Substitutions in a minibinder against UPF0260 protein BT_1617

The target is UPF0260 protein BT_1617, from Pseudomonadota: MSGELPFWKVKKLEELSFSEWESLCDGCGRCCLHKVEDDDTGDLYATSIACRLLDGETCQCRDYVHRKSIVPDCISLDITTVKTARWLPESCAYKLIHEGKDLPWWHPLVSGDYQTVHKVHISARGYIEIYEDELSSEEDYLTHITGLLCESQ

The starting minibinder has 69 residues: QRRLRLLVYRPIRDDDNGLAWLVIILQRNRDGSWTSARAIIRPDGSVRPDPSTGNRELLLDFLRRRRRR

In silico complex, binder last:
């Protein structure tokens, strides 16, 4: 039996090192899919529209180091964003740990395999219909809604 | 009957302060077409209209609703 408990079971998000923080991402790519909110109800809908830098096979940023120079409107996920962002998928590791929950069995830190997130159909792999720079009009967002993500409170 | 109104949030670089959100407000008209408006929301919650495009009445109504939230 190995010694210490894993860091995600004993540390809060604020206590993570940079390397621990980066390793917590499950690589699903779903946070890089656009969302639509109903202004009257507050309900949030998922779409199949991806950020232009999202690689549809790996679900990774195509140029993470230089993403700001290519897509200057890219927003990095941080602790403040995790606390308030309703647009994070329910399965997001940062959200789970913030909520005091454990990582699922398919998370790479648990499974030892970065492919399990794709094999269980959690990731964006195979679910991207269009990239944001391919849209011809603003109402095109509405034709790519895939379902309800989060009901309002 | 209530008209469907949807919000699309897109991250942008605001020239003055770096990161912000572009909000595209889409309202379905009774004839099935869409009316749109745009605003910029900064991380501190302040809102700046994007006057270059969009329906002014829709924008003002969005801003009024946001103050109530």
């Amino acid at each position: 039996m190995s010694g210490e408990l894993p860091f995600w079971k004993v540390k809060k998000l604020e206590e993570l090192s940079f390397s621990e923080w980066e390793s917590l991402c499950d690589g699903c790519g779903r946070c890089c899919l656009h969302k639509v909110e109903d202004d009257d109800t507050g309900d949030l809908y998922a779409t199949s529209i991806a950020c232009r830098l999202l690689d549809g096979e790996t679900c990774q940023c195509r140029d993470y180091v230089h993403r700001k120079s290519i897509v200057p409107d890219c927003i990095s996920l941080d602790i403040t964003t995790v606390k308030t962002a309703r647009w994070l998928p329910e399965s997001c590791a940062y959200k789970l740990i913030h909520e005091g929950k454990d990582l699922p069995w398919w998370h790479p830190l648990v499974s030892g395999d970065y492919q399990t997130v794709h094999k269980v159909h959690i990731s964006a792999r195979g679910y991207i219909e269009i990239y944001e720079d391919e849209l011809s009009s603003e109402e095109d967002y509405l034709t790519h809604i895939t379902g309800l993500l989060c009901e309002s409170q | 009957q209530r008209r469907l109104r949807l919000l699309v949030y897109r991250p942008i670089r605001d020239d003055d302060n770096g990161l912000a959100w572009l909000v595209i407000i889409l309202q379905r008209n009774r004839d099935g077409s869409w009316t749109s408006a745009r605003a910029i929301i900064r991380p501190d919650g302040s809102v700046r209209p994007d006057p270059s495009t969009g329906n002014r009445e829709l924008l003002l109504d969005f801003l009024r609703r946001r103050r109530r939230r």

The site includes a target strand, Lys35 to Asp38, followed by the acidic loop residues Asp39 and Asp40. Target helices supply Glu132, Glu138, Glu139, Tyr141 and Leu142, while loops contribute Leu77 and Trp87. All structures and binding outcomes here are computational predictions, not measurements. Each design is compared with the parent sequence, the best one so far. At first this is the starting binder, which cannot be placed reliably on the target.

Design 1. The substitutions p.Leu6Ala + p.Ile12Tyr alter the binder's first strand, where neither old residue has an assignable contact. Predicted binding is about the same, and the parent sequence stays. Trimming one side chain and enlarging the other leaves the placement uncertain.

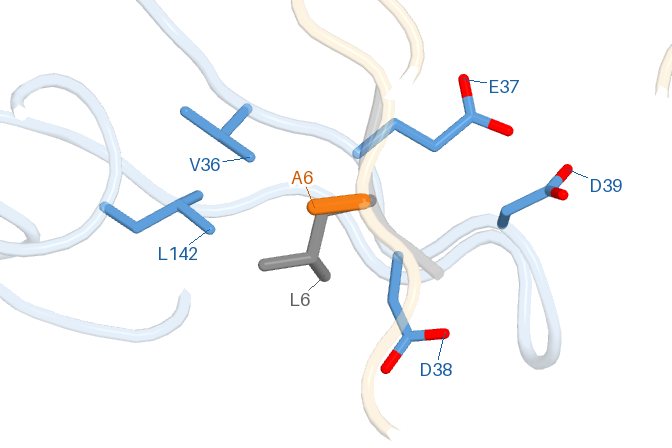
Binder substitution p.Leu6Ala is shown with the old side chain gray, the new one orange, and target Val36, Asp38 and Leu142 among the blue residues. The close-ups each come from a single predicted structure, whose polar contacts are dashed; the text counts only contacts that most of the models share.

Design 2. In p.Trp34Tyr + p.Phe62Tyr, aromatic residues of the binder's third strand and helix, with no established partners, become tyrosines. The predicted effect is neutral, and neither is kept. There is still no dependable binding geometry.

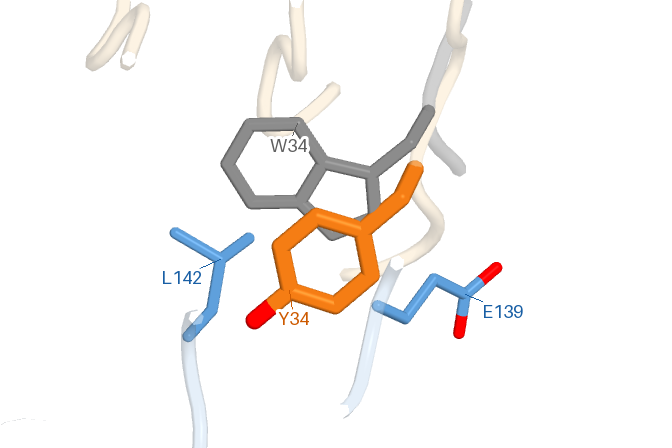
Substitution p.Trp34Tyr appears with target Glu139 and Leu142.

Design 3. Next, p.Arg2Gln + p.Val8Arg + p.Ile12Leu changes the binder's opening loop and first strand, whose contacts are undefined. This design is predicted to bind more weakly and is dropped. Its placement is also uncertain, so contacts cannot explain the loss.

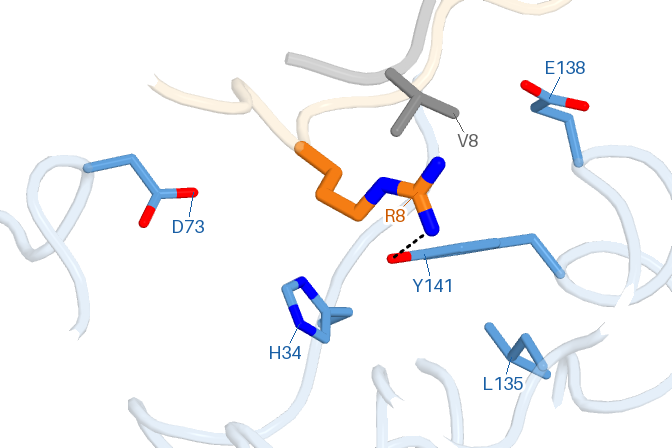
Substitution p.Val8Arg is drawn with target His34, Glu138 and Tyr141, with the old binder overlaid on the new pose.

Design 4. The single substitution p.Tyr9Met exchanges a first-strand ring of unknown contacts for a flexible side chain. The predicted effect is negative, so the binder retains Tyr9. No trustworthy interface is available to suggest why.

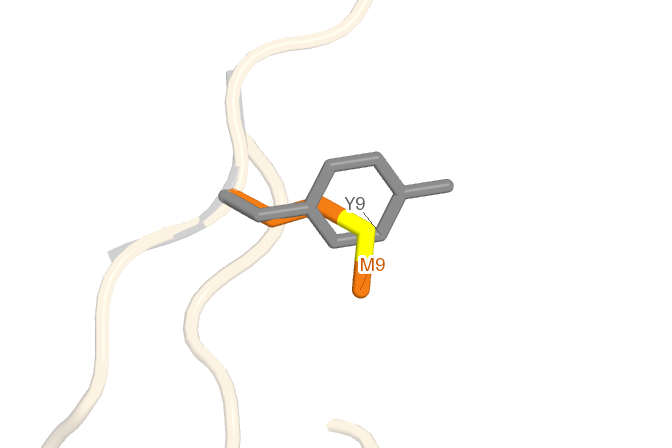
Substitution p.Tyr9Met is shown with the old binder overlaid on the new pose and no target residue near enough to draw.

Design 5. With p.Arg10His + p.Ile24Thr + p.Arg65Leu, the binder's first strand, second strand and helix change at positions without defined partners. Predicted binding is weaker, and the set is discarded. Losing arginines might matter against an acidic site, but no reliable structure supports that guess.

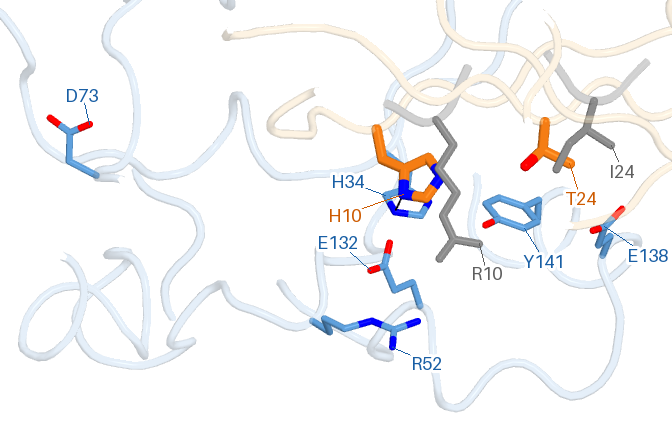
Substitutions p.Arg10His + p.Ile24Thr appear with target His34, Glu132, Glu138 and Tyr141.

Design 6. The pair p.Arg3Tyr + p.Ile24Val affects the binder's opening loop and second strand, again without known contacts. It is predicted to destabilize the complex and is not retained. The docking stays unresolved, as does the cause.

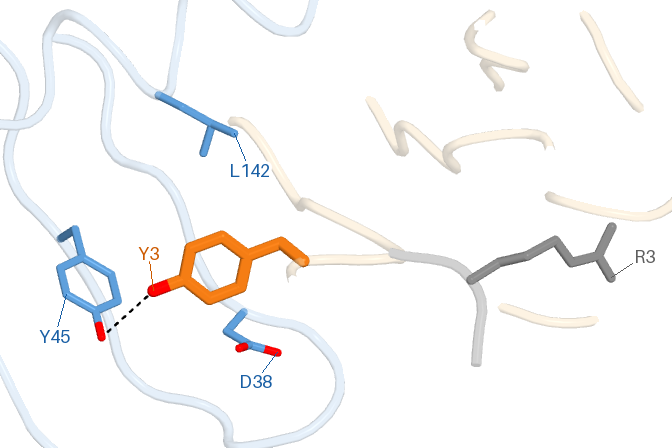
Substitution p.Arg3Tyr is drawn with target Asp38, Tyr45 and Leu142, with the old binder overlaid on the new pose.

Design 7. In p.Leu6Tyr, a first-strand leucine with no assignable partner becomes aromatic. Predicted binding is stronger, and this becomes the parent sequence. The binder now has a credible placement, with its Tyr6 against target Val36, Asp38 and Leu142. The long, flat side chain plausibly bridges the target's strand and helix.

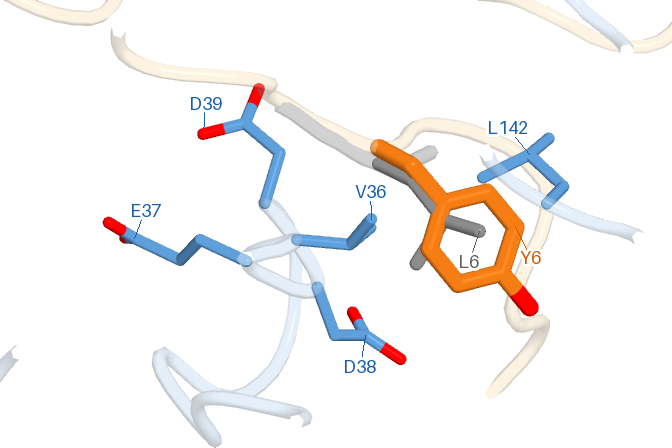
Substitution p.Leu6Tyr appears with target Val36, Asp38 and Leu142.

Design 8. The substitution p.Leu19Phe replaces a second-strand leucine that rests against target Ile75. The design is predicted to bind more tightly and is carried forward. Binder Phe19 meets target Trp87, suggesting favorable packing between aromatic rings. Elsewhere, binder Tyr9 gains a backbone hydrogen bond with target Lys35, binder Arg10 reaches target Glu132, and binder Arg69 forms a salt bridge with target Glu37, while binder Leu26 leaves target Glu139. Some benefit may therefore come from a wider adjustment.

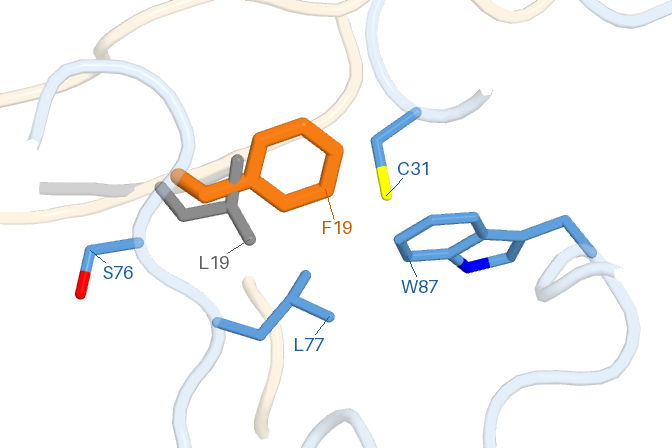
Substitution p.Leu19Phe is drawn with target Cys31, Leu77 and Trp87, with the old binder overlaid on the new pose.

Design 9. Here p.Tyr6Ile puts a branched aliphatic side chain in place of the ring touching target Val36, Asp38 and Leu142. The predicted effect is strongly negative, so the tyrosine stays. The binder can no longer be placed reliably, suggesting that hydrophobicity alone cannot replace tyrosine's reach and shape.

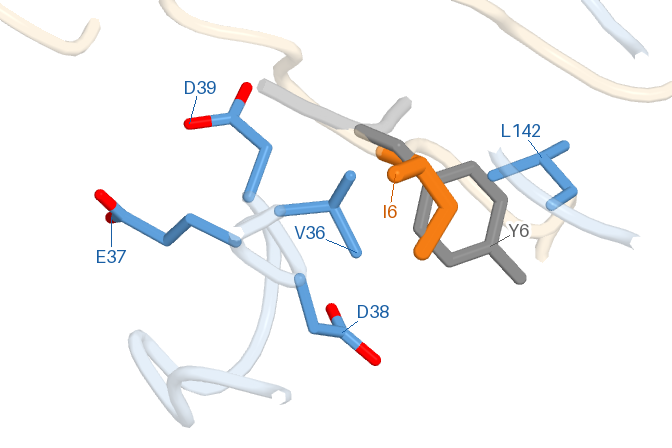
Substitution p.Tyr6Ile appears with target Val36, Asp38 and Leu142.

Design 10. The pair p.Tyr6His + p.Val8Tyr changes that same tyrosine and a first-strand valine that contacts target Tyr141. Predicted binding is much weaker, and both are rejected. No dependable interface remains. Histidine may be too short or polar, or the new tyrosine too bulky; this design cannot separate the two.

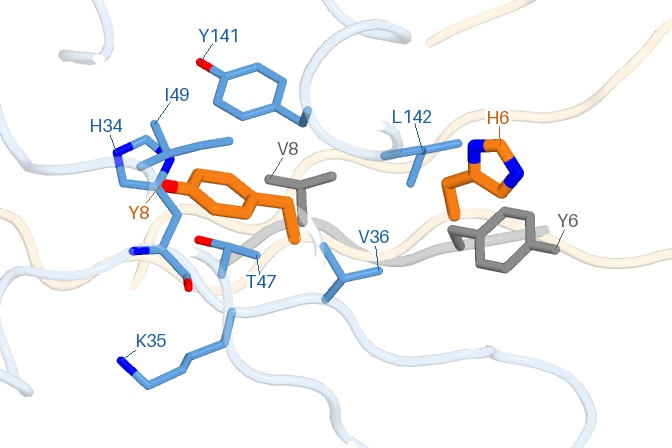
Substitutions p.Tyr6His + p.Val8Tyr are overlaid on the parent's pose, with target His34, Val36, Tyr141 and Leu142.

Design 11. In p.Leu4Pro + p.Tyr9Met, the outgoing loop leucine only grazes target Asp40. The outgoing tyrosine contacts target Lys35, Glu37 and Leu44, with hydrogen bonds to Glu37 and the Lys35 backbone. The pair is predicted to stabilize the complex and enters the parent sequence. Binder Pro4 still grazes target Asp40, and Met9 keeps the backbone bond and the packing against target Glu37. Binder Val8 and Arg10 gain contacts with target His34 and Cys51, respectively. Methionine alone is unfavorable in design 4, so either its effect depends on the surrounding interface or the proline supplies the gain.

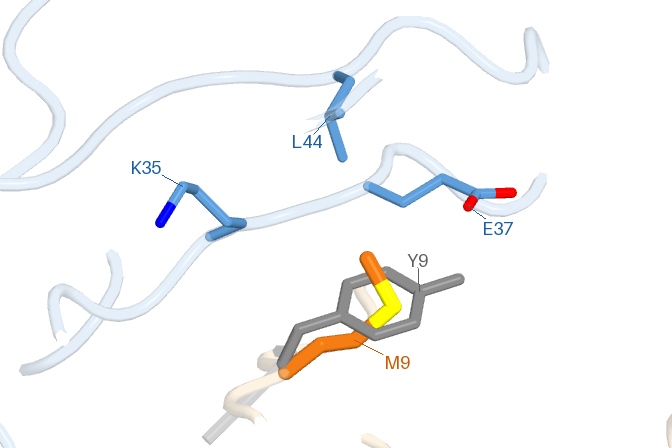
Substitution p.Tyr9Met appears with target Lys35, Glu37 and Leu44.

Design 12. The set p.Ile12Ala + p.Trp21Leu + p.Arg67Ala shrinks side chains in the binder's first strand, second strand and helix. Only Trp21 has a steady partner, target Trp87. The predicted effect is positive, and all three are kept. Binder Leu21 still meets target Trp87, the alanines make no lasting contact, and binder Ile24 loses target Glu138. These contacts do not explain the gain.

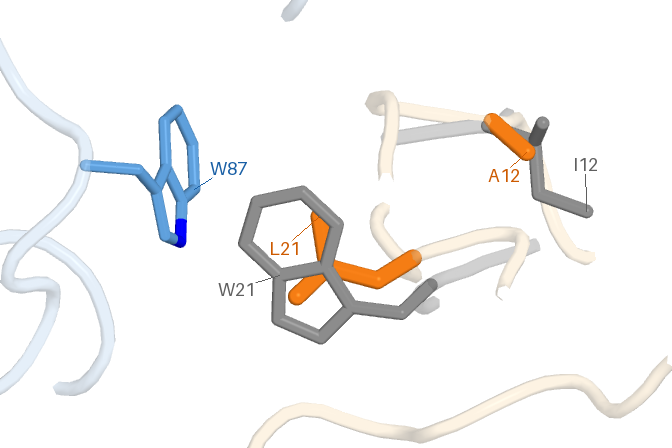
Substitutions p.Ile12Ala + p.Trp21Leu are shown with target Trp87.

Design 13. With p.Tyr6Leu + p.Met9Tyr, two first-strand positions revert to their starting residues. Binder Tyr6 lies against target Val36, Asp38 and Leu142, while Met9 touches target Leu44 and Lys35 and bonds to the latter's backbone. The design is predicted to bind far more weakly and is dropped. Its placement becomes uncertain. Losing Tyr6 is the likelier cause, since earlier parents dock with Tyr9 present.

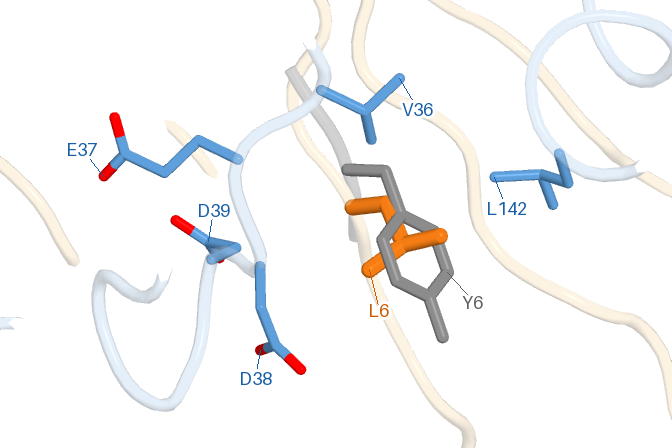
Substitution p.Tyr6Leu appears with target Val36, Asp38 and Leu142.

Design 14. The substitution p.Leu26Asn replaces a second-strand leucine lying against target Glu138 and Leu142. It is predicted to destabilize the complex greatly, and the leucine stays. No reliable binding geometry survives. Asparagine is not much smaller, so a likely problem is its polar amide, which is costly to bury against target Leu142.

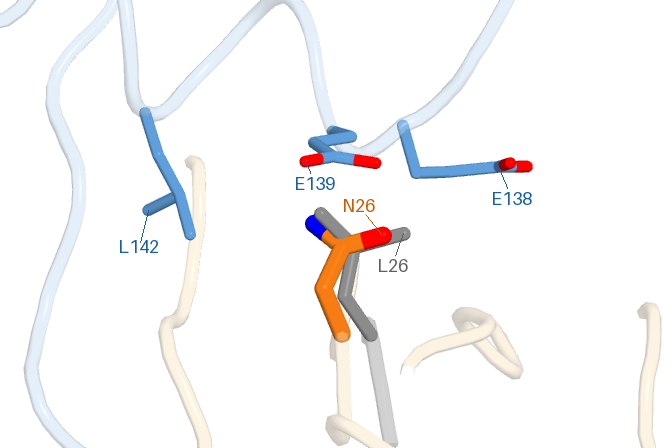
Substitution p.Leu26Asn is shown with target Glu138, Glu139 and Leu142.

Design 15. In p.Asp15Ser + p.Phe19Ala + p.Arg38Gln, the binder's loop aspartate has no steady partner, its Phe19 contacts target Ile75, Leu77, Thr81 and Trp87, and its third-strand Arg38 forms a salt bridge with target Glu138. Predicted binding is far weaker, so the parent sequence stands. Ala19 reaches only target Ile75, and Gln38 trades the salt bridge for a hydrogen bond. Among other shifts, binder Arg10 loses its packing against target Cys51 and Glu132 and approaches the target's like-charged Arg52. Reduced packing and lost charge pairing may both contribute.

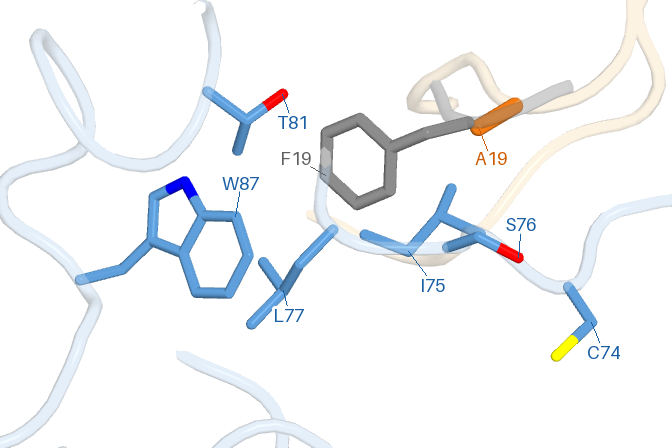
Substitution p.Phe19Ala appears with target Ile75, Leu77, Thr81 and Trp87.

Design 16. The pair p.Val8Gln + p.Met9Asp alters the binder's first strand. The valine contacts target His34, Val36 and Tyr141; the methionine touches target Lys35 and Leu44 and pairs with the Lys35 backbone. The predicted effect is strongly negative, and neither is kept. The docking becomes unreliable, perhaps because polar groups replace nonpolar packing and add negative charge near an acidic surface.

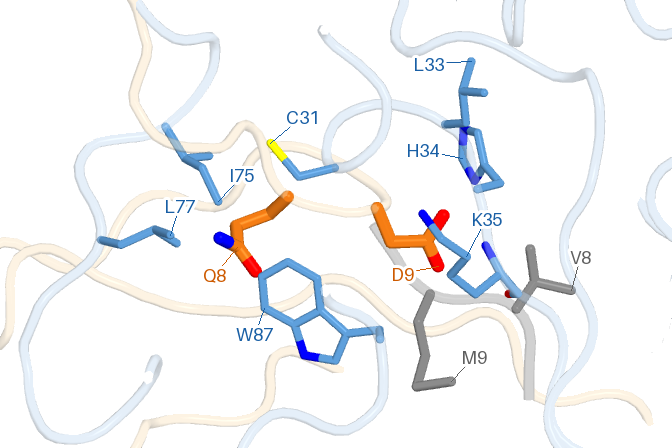
Substitutions p.Val8Gln + p.Met9Asp are overlaid on the parent's pose, with target Leu33, His34, Lys35 and Trp87.

Design 17. In p.Arg3Leu, the binder's opening loop loses an arginine with no persistent target contact. Predicted binding is essentially unchanged, and the parent sequence is retained. Binder Leu3 merely brushes target Asp40, consistent with a peripheral position. Binder Ile24 regains target Glu138, while binder Arg10 nears target Arg52.

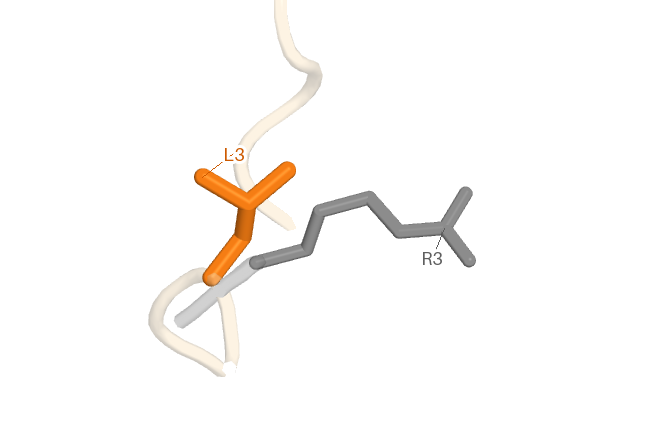
Substitution p.Arg3Leu is shown with no target residue near enough to draw.

Design 18. The pair p.Asn17Gly + p.Leu63Arg changes residues in the binder's second strand and helix, neither in steady contact with the target. The design is predicted to bind more tightly, and both are kept. The new residues also lack steady partners, so contacts offer no explanation. Altered backbone freedom or long-range attraction to the acidic site are possibilities.

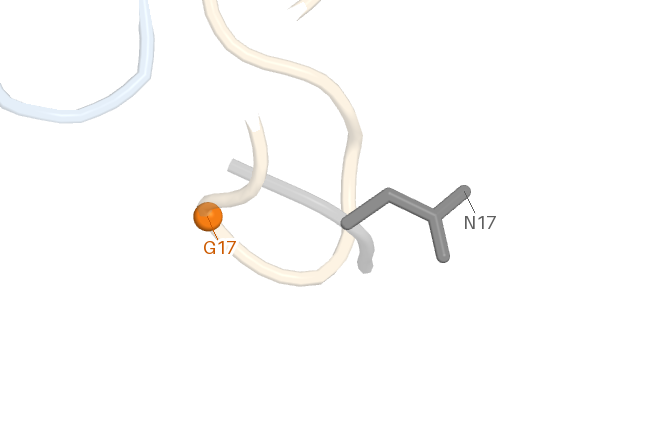
Substitution p.Asn17Gly is shown with the old binder overlaid on the new pose and no target residue near enough to draw.

Design 18 is the best overall, with predicted binding far stronger than at the start. It carries p.Leu4Pro + p.Leu6Tyr + p.Tyr9Met + p.Ile12Ala + p.Asn17Gly + p.Leu19Phe + p.Trp21Leu + p.Leu63Arg + p.Arg67Ala.

Its sequence is: QRRPRYLVMRPARDDDGGFALLVIILQRNRDGSWTSARAIIRPDGSVRPDPSTGNRELLLDFRRRRARR

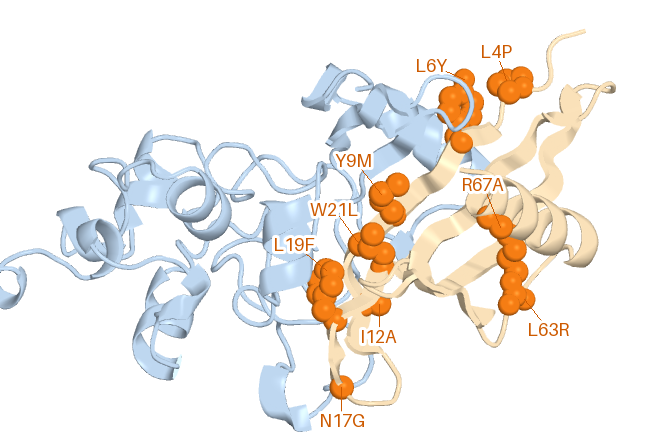
The whole final complex shows the target in pale blue, the binder in pale orange, and side chains that differ from the start as orange spheres.

The final interface is modelled with confidence, and the predictions favor a binder that pairs strand to strand with the target. Binder Arg5, Leu7 and Met9 make backbone hydrogen bonds with target Asp39, Glu37 and Lys35, respectively. Single substitutions support three binder side chains most directly: tyrosine at 6 against target Val36, Asp38 and Leu142, phenylalanine at 19 against target Leu77, Thr81 and Trp87, and nonpolar leucine at 26 against target Glu138 and Leu142. Binder Val8, Pro11, Leu21, Ile24 and Trp34 extend this packing.

Around that core, the modelled complex pairs arginines with acids: binder Arg10 with target Glu132, binder Arg38 with target Glu138, and binder Arg5, Arg65 and Arg69 with target Asp39, although none is tested alone. The predictions argue against aliphatic residues at binder position 6 and a polar amide at 26. With less certainty, because the substitutions come in groups, they also disfavor histidine at 6, bulky or polar residues at 8, an acid at 9, a small side chain at 19 and loss of the charge at 38.